Engineer: The target is the ribonuclease E inhibitor RraB from Micrococcales, possibly just one domain of it: MSNTERFNQEYAGWAPLREQRIELGDNLAAARPVEHFAYFGRKAHAKEAEAALRAAGFEVETARQGFKVALQATRPQSLSDEEVAAFLAEVIGVVEHARGSYDGWGAMTA

The starting minibinder, 81 residues long, is: MSAEARSLLARAASGEGARELVREAHRIYRSFSLEERAELRRLLREGKRGNPAAADEASPKVRELFEITFGLGDGKAYIFF

Co-folded model of the target and the binder:
Amino acid sequence: MSNTERFNQEYAGWAPLREQRIELGDNLAAARPVEHFAYFGRKAHAKEAEAALRAAGFEVETARQGFKVALQATRPQSLSDEEVAAFLAEVIGVVEHARGSYDGWGAMTA
Amino acid sequence: MSAEARSLLARAASGEGARELVREAHRIYRSFSLEERAELRRLLREGKRGNPAAADEASPKVRELFEITFGLGDGKAYIFF
Repeated sequence: MSNTERFNQEYAGWAPLREQRIELGDNLAAARPVEHFAYFGRKAHAKEAEAALRAAGFEVETARQGFKVALQATRPQSLSDEEVAAFLAEVIGVVEHARGSYDGWGAMTA
Repeated sequence: MSAEARSLLARAASGEGARELVREAHRIYRSFSLEERAELRRLLREGKRGNPAAADEASPKVRELFEITFGLGDGKAYIFF
């Protein structure tokens, strides 16, 4: 799936999620840890993504899961529309450039 | 089932606010290995697709948190992750 295609899928889901977060009292302007998930078919690919994500200020954790490498990248971010679009484009871009598959993001309410 | 998950279920049954339950569930989730977190995320996606039974084969620890997070109400579980 192309960078543009995955981005469109993820960002299209943001508006209804944003409204749900507001109903729960989430302060979208507050920074909170935002977690991104990805999978890689090879260790070398995951290592490439890990290095790029750490250079961008993410904390990165990897683990083997079956025959794939799972990756979680975390960085404090707010949840404005602009910030969500920016971090989706950034992380999906890094992951797919390294031949991985982006698997979504999550964050606690703040 | 962990003591933390049992406590969360008891608090949910007593009507404790969803905001606090979501935060506590996420704290428990953060104690999982990356593999366990990834499995829970997969199960939550399957539940949203109408297949909550996929969790029946998960480890007890992961299944337990799935039941809490998927059962916190309409869609609220997915903003957790």

Where does it sit?

Analyst: Binder helix 3 crosses the target's strands near F37, E61 and D103, helix 2 reaches the loop around target M108, and helix 6 meets the target helix from L17 to L24. All structures and binding changes here are computed predictions, not measurements. Each design is compared with the incumbent, the best so far.

Engineer: Binder Y78 grazes target L17 and Q20, while I79 packs on those and on R21 and L24. Would ordering Y78→W with I79→L give me a better binder?

Analyst: No, a predicted equivalent, so the start remains the incumbent. The larger W78 covers target L17 as L79 lets go of it, perhaps an even trade. Binder R37 also loses its salt bridge to target E61.

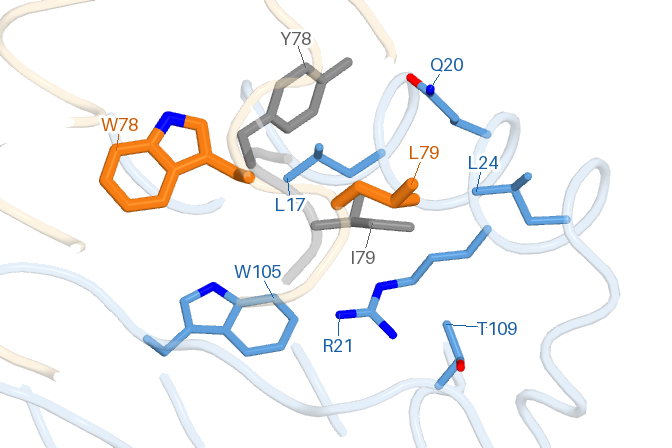
Y78→W and I79→L near target L17, Q20, R21 and L24, with old side chains gray, new ones orange and target residues blue. Here and below, any dashes link polar atoms that lie close in one sampled model; some don't hold up in repeat predictions, and the text doesn't count them.

Engineer: Binder E35 skims target A63, R64 and Q65. R41 rests on target F37 and hydrogen-bonds to D103's backbone. True or false: E35→S with R41→Y would boost affinity.

Analyst: False; predicted affinity stays level, and neither is kept. S35 remains peripheral. Y41 packs on target F37, W105 and G106, so aromatic contact may offset the lost hydrogen bond.

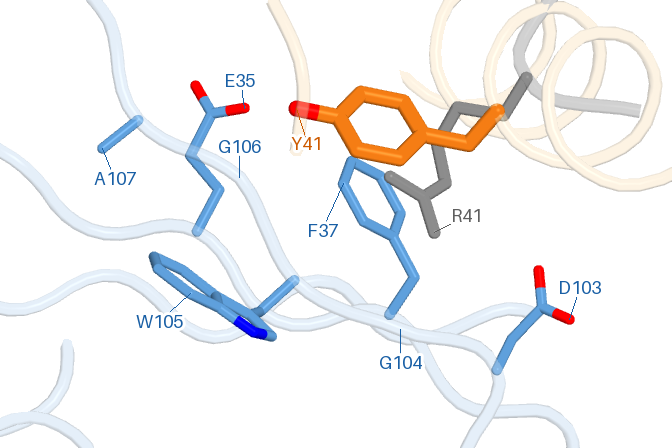
R41→Y beside target F37, D103, W105 and G106.

Engineer: Binder R37 forms a salt bridge with target E61 and a hydrogen bond with Q72. K76 brushes target Q20 and L24. Does R37→Y with K76→E disrupt association?

Analyst: Yes, predicted association is disrupted, and no reliable pose emerges. Tyrosine cannot replace arginine's positive charge opposite target E61, a plausible cause, though K76→E may contribute.

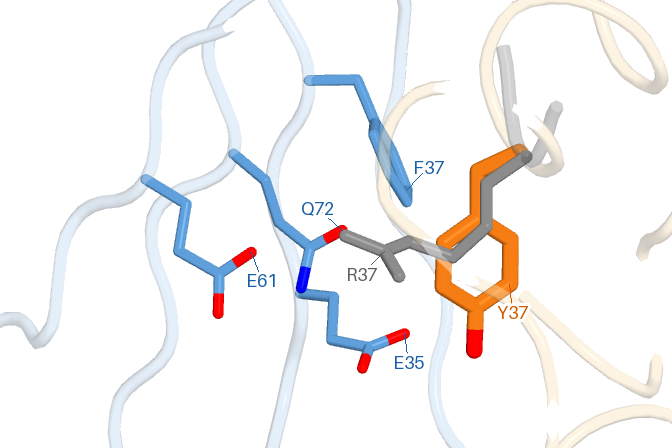
R37→Y near target E61 and Q72.

Engineer: Binder L34 nestles against target E61, T62, A63 and Q72, while E39 just reaches Q65. How would binding shift with L34→V and E39→D?

Analyst: It would probably not shift, so the incumbent stands. The shorter V34 packs only on target E61, and D39 stays marginal. Binder I79 loses packing while R19 and H26 gain contacts, which may balance out.

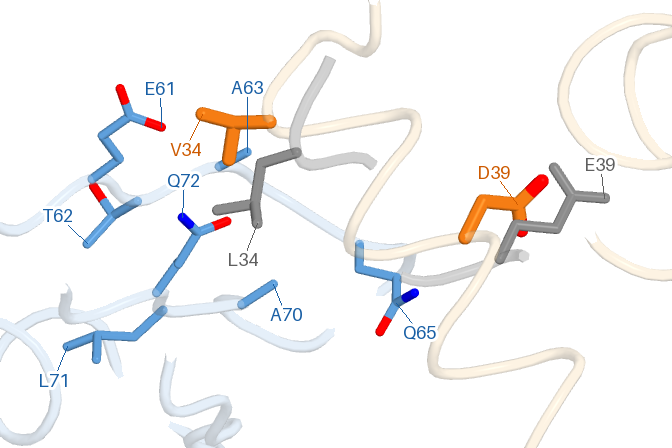
L34→V and E39→D near target E61, T62, A63, Q65 and Q72.

Engineer: Binder R37 pairs with target E61 and Q72, and I79 lies along the target helix. Would ordering R37→Q with I79→E improve on the incumbent?

Analyst: No, it is predicted to bind worse, with no dependable placement. Glutamine cannot form the salt bridge, and glutamate would bring charge against target L17 and L24. Either could be responsible.

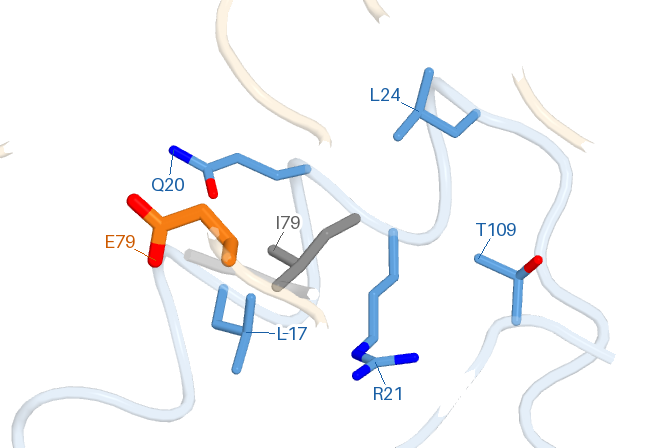
I79→E among target L17, Q20, R21 and L24.

Engineer: Binder R30 has no persistent target contact, and F81 only grazes target G106. True or false: R30→F with F81→K would raise affinity.

Analyst: False; predicted affinity goes down, and the pose is uncertain. Such sparse original contacts do not explain the loss.

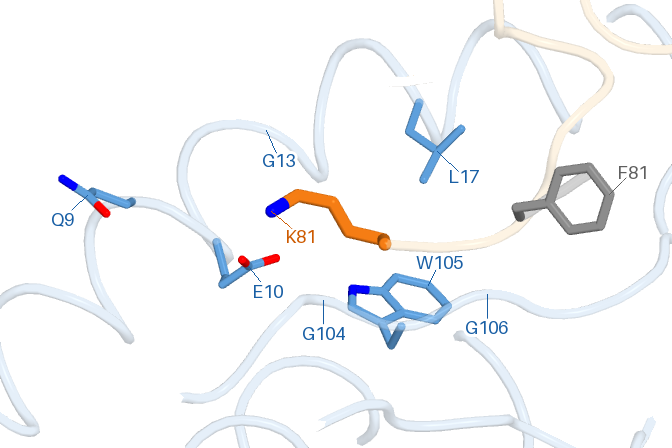
F81→K, with the variant laid onto the incumbent's pose, near target L17, W105 and G106.

Engineer: Binder E35 sits at the edge of target A63, R64 and Q65, and I79 packs from L17 to L24. Does E35→V with I79→L disrupt association?

Analyst: No, predicted association is promoted, and this becomes the incumbent. V35 packs on target Q65, while L79 merely brushes R21. A small nonpolar side chain may settle against Q65 more easily than a charged one, but neither substitution is tested alone.

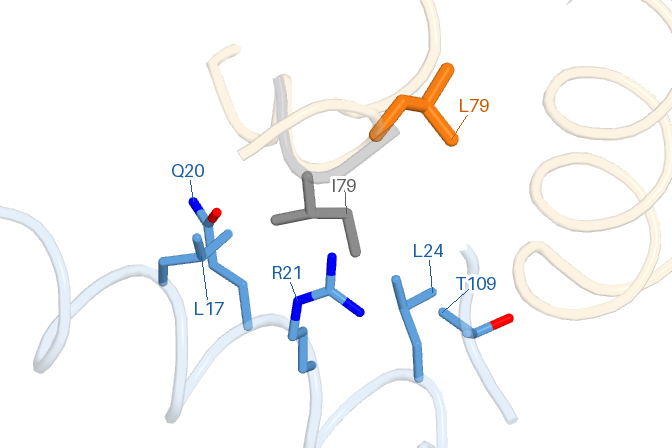
I79→L beside target L17, Q20, R21 and L24.

Engineer: Binder L34 now packs on target F37, E61, T62, A63, A70, L71 and Q72. K76 skims target Q20 and E23. How would binding shift with L34→N and K76→R?

Analyst: It would likely weaken greatly, and no trustworthy pose appears. I suspect the asparagine, whose amide is poorly suited to burial in that largely nonpolar pocket.

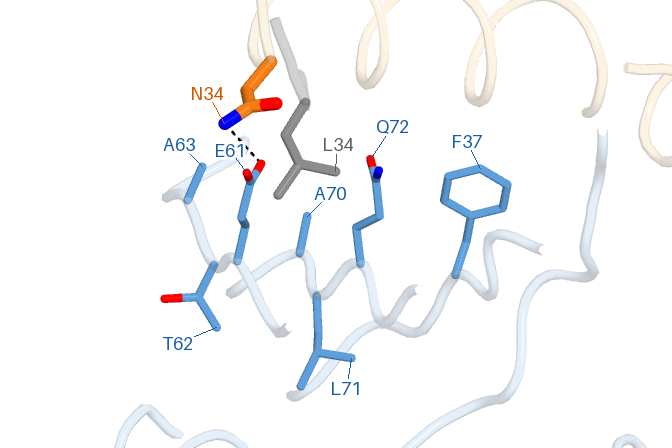
L34→N among target F37, E61, A63, A70 and L71.

Engineer: Binder K76 lightly touches target Q20 and E23, as F81 does W105 and G106. Would ordering K76→G with F81→A give me a better binder?

Analyst: No, an equivalent one by prediction, so neither carries forward. G76 has no lasting contact, while A81 packs on target W105 and forms a backbone-to-backbone hydrogen bond with it. Neither original side chain seems essential here.

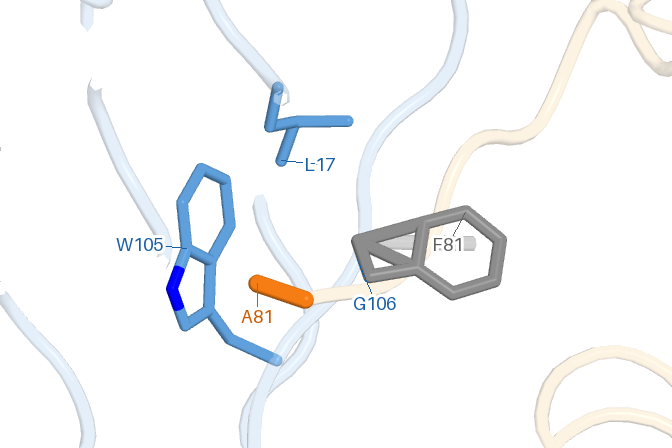
F81→A near target L17, W105 and G106.

Engineer: Binder R23 grazes target T109 and A110, and G75 now has no stable contact. True or false: R23→Q with G75→N would boost affinity.

Analyst: False; computed affinity stays level, and the incumbent holds. Q23 brushes target T109 and N75 brushes Q20, probably too lightly to matter.

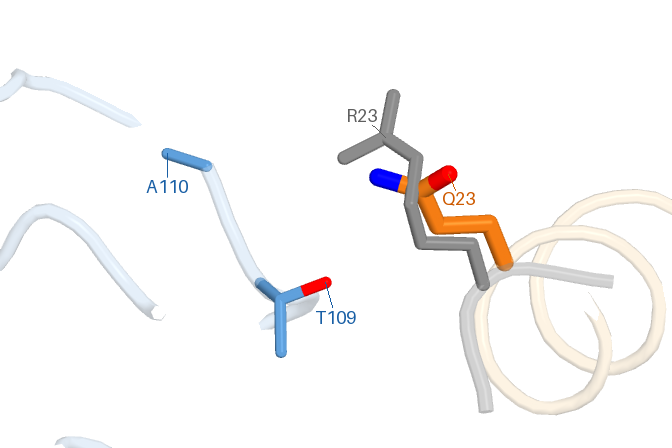
R23→Q beside target T109 and A110.

Engineer: Binder Y29 hydrogen-bonds to the target's E35, and K76 still skims target Q20 and E23. Does Y29→F with K76→R disrupt association?

Analyst: No, predicted association is strongly promoted, making this the incumbent. F29 packs on target F37, R76 packs against and hydrogen-bonds to Q20, and binder R19 gains contacts with target G25 and T109. Losing the hydroxyl may free the ring to settle on F37, while arginine offers more reach and hydrogen-bond donors than lysine. The credit cannot be divided, but R76's presence here points further toward L34→N as the earlier problem.

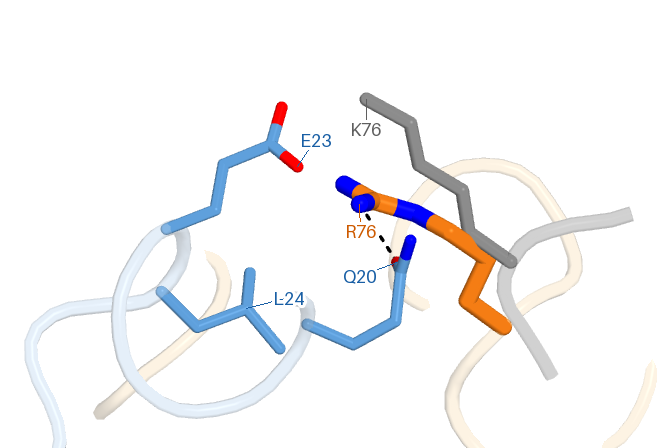
K76→R near target Q20, E23 and L24.

Engineer: Binder F29 rests on target F37, and R37 still engages E61 and Q72. How would binding shift with F29→A and R37→Q?

Analyst: It would likely weaken sharply, with no reliable pose. The design removes both an aromatic ring and a charge pair, so the losses may compound.

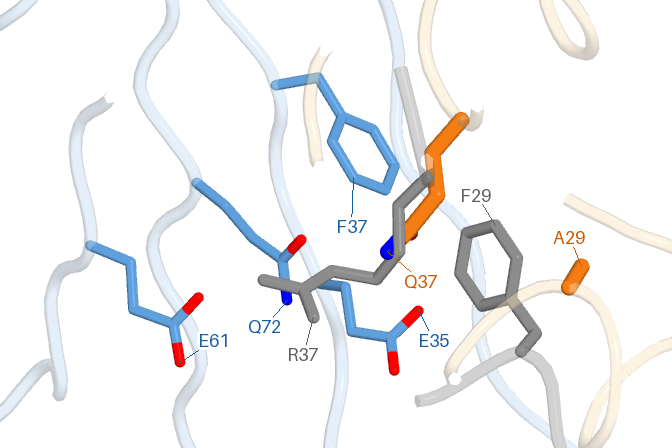
F29→A and R37→Q near target F37, E61 and Q72.

Engineer: Binder A38 just reaches target Y39 and Q65, and L79 brushes L17 and Q20. Would ordering A38→F with L79→N improve on the incumbent?

Analyst: No, it is a predicted equivalent and is set aside. F38 packs on target F37, A38, A70, L71 and D103. N79 packs on target L17 and W105 and hydrogen-bonds to R21 and A107's backbone. However, binder L34 loses target F37 and H26 loses some packing, so the added contacts may simply displace existing ones.

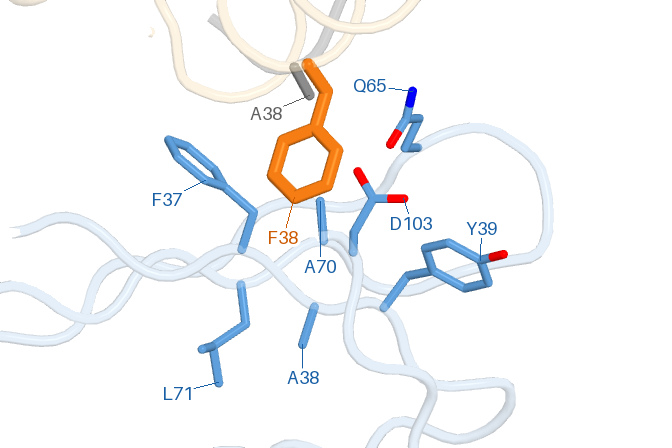
A38→F among target F37, A38, A70, L71 and D103.

Engineer: Binder L34 fills its pocket. R41 packs on target F37 and holds D103 through a salt bridge and a hydrogen bond to its backbone. True or false: L34→N with R41→Q would boost affinity.

Analyst: False; predicted affinity goes far down. The binder adopts a different pose, with N34 making no consistent contact and Q41 packing and hydrogen-bonding at target Q20. Losing both the nonpolar anchor and the charge probably releases helix 3 from the strands.

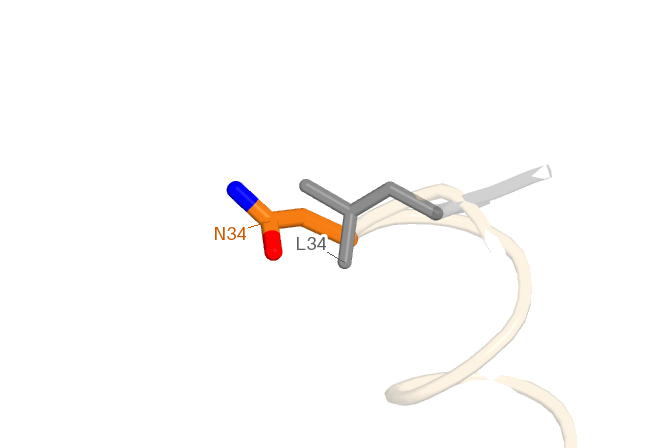
L34→N, with the incumbent laid onto the variant's pose and no target residue close enough to be drawn.

Engineer: Binder L34 sits against target F37, A63 and their neighbors, and R76 holds target Q20. Does L34→P with R76→K disrupt association?

Analyst: Yes, predicted association is severely disrupted, and the placement is uncertain. Proline would fill less of the pocket and could distort helix 3, while lysine may give up the grip on Q20.

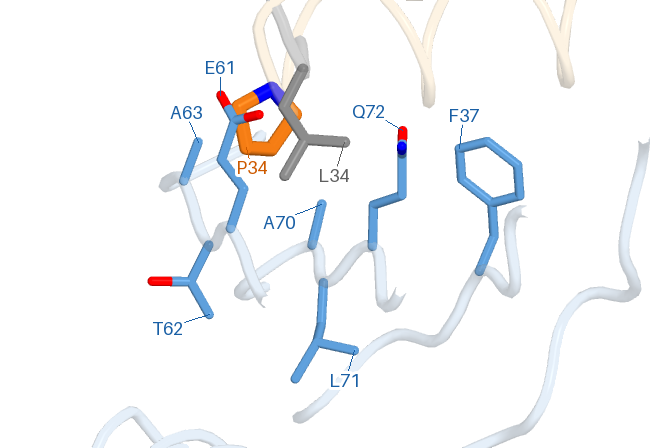
L34→P, with the variant laid onto the incumbent's pose, near target F37, A63, A70 and L71.

Engineer: Binder R23 now packs on target M108 and hydrogen-bonds to T109's backbone. E39 grazes target Q65. How would binding shift with R23→F and E39→K?

Analyst: It would likely weaken a great deal. The pose moves: F23 keeps target M108 but cannot donate the hydrogen bond, and binder R19 loses its bond to target A110's backbone. K39 stays peripheral. A loosened hold on that loop may be the cause, though glutamine was tolerated at position 23 when it made little contact.

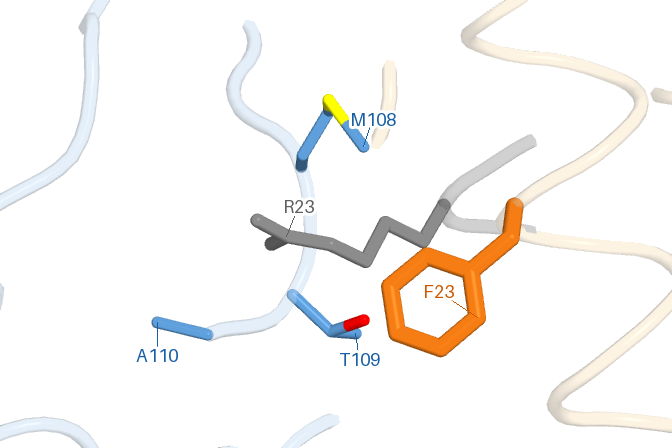
R23→F beside target M108, T109 and A110.

Engineer: Binder F29 packs on target F37, and R30 now packs on P33. Would ordering F29→S with R30→N give me a better binder?

Analyst: No, a worse one, by prediction. S29 loses steady contact, N30 only skims the target's E35, and binder R19, V22 and H26 shed contacts. The shorter side chains probably leave helix 2 less supported, despite some added packing by binder V35, R76 and L79.

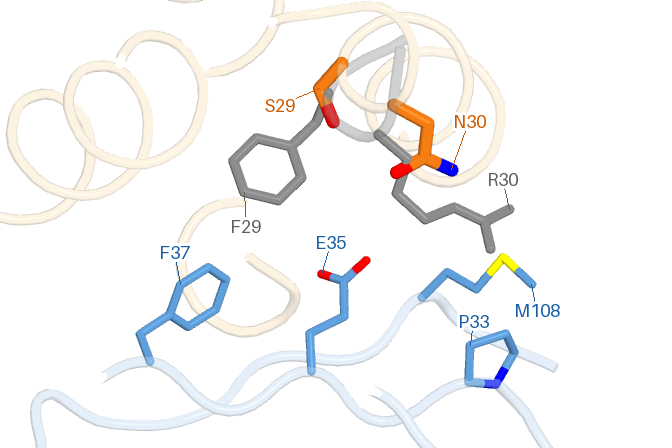
F29→S and R30→N near target P33, E35, F37 and M108.

Engineer: Binder H26 hydrogen-bonds to the target's E35 and packs on it, A107 and M108. L79 brushes target L17 and Q20. True or false: H26→R with L79→V would boost affinity.

Analyst: False; predicted affinity goes down. R26 forms a salt bridge with target E35 and keeps A107 and M108, and V79 packs on L17. Yet binder R19 loses contacts with target G25 and T109. The longer arginine may unsettle helix 2, although its effect is not isolated.

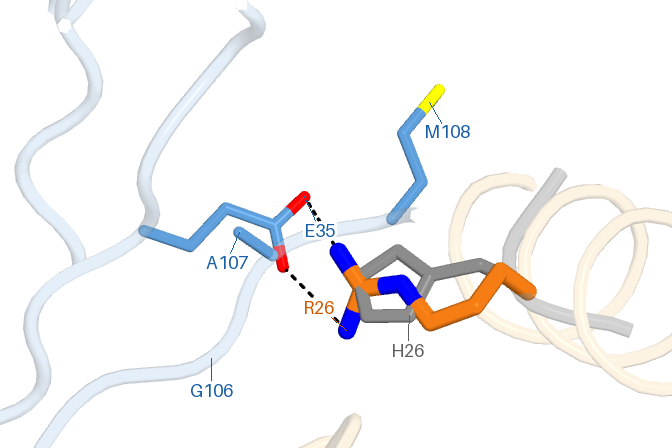
H26→R near target E35, A107 and M108.

Engineer: Which design comes out best?

Analyst: The one carrying E35→V, I79→L, Y29→F and K76→R. It has a confidently modelled interface and is predicted to bind far better than the start: MSAEARSLLARAASGEGARELVREAHRIFRSFSLVERAELRRLLREGKRGNPAAADEASPKVRELFEITFGLGDGRAYLFF

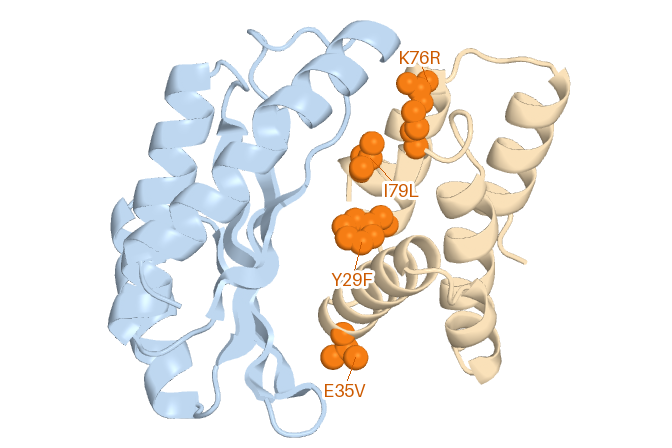
The final complex, with the target pale blue, the binder pale orange and side chains that differ from the start as orange spheres.

Engineer: What does this target want from a binder?

Analyst: The predictions favor a nonpolar center flanked by arginines. On helix 3, binder L34 fills the pocket by target F37, A63, A70 and L71, with valine tolerated in an early design. R37 pairs with target E61, and R41 and R45 with D103. V35 accompanies an improvement at the rim.

On helix 2, they favor phenylalanine at 29 against target F37, histidine at 26 between target E35 and M108, R30 over P33, and R19 and R23 hydrogen-bonding to the target's terminal loop. On helix 6, R76 engages target Q20 and F80 packs on R21, L24 and T109. Position 79 accepts isoleucine, leucine or asparagine.

Because substitutions come in pairs, each warning is an inference. The predictions argue against asparagine or proline at 34, losing the positive charge at 37, shrinking F29, and trading polar contacts for bulk at 23. They also give little reason to add a bulky residue or a salt bridge if existing contacts are lost in exchange.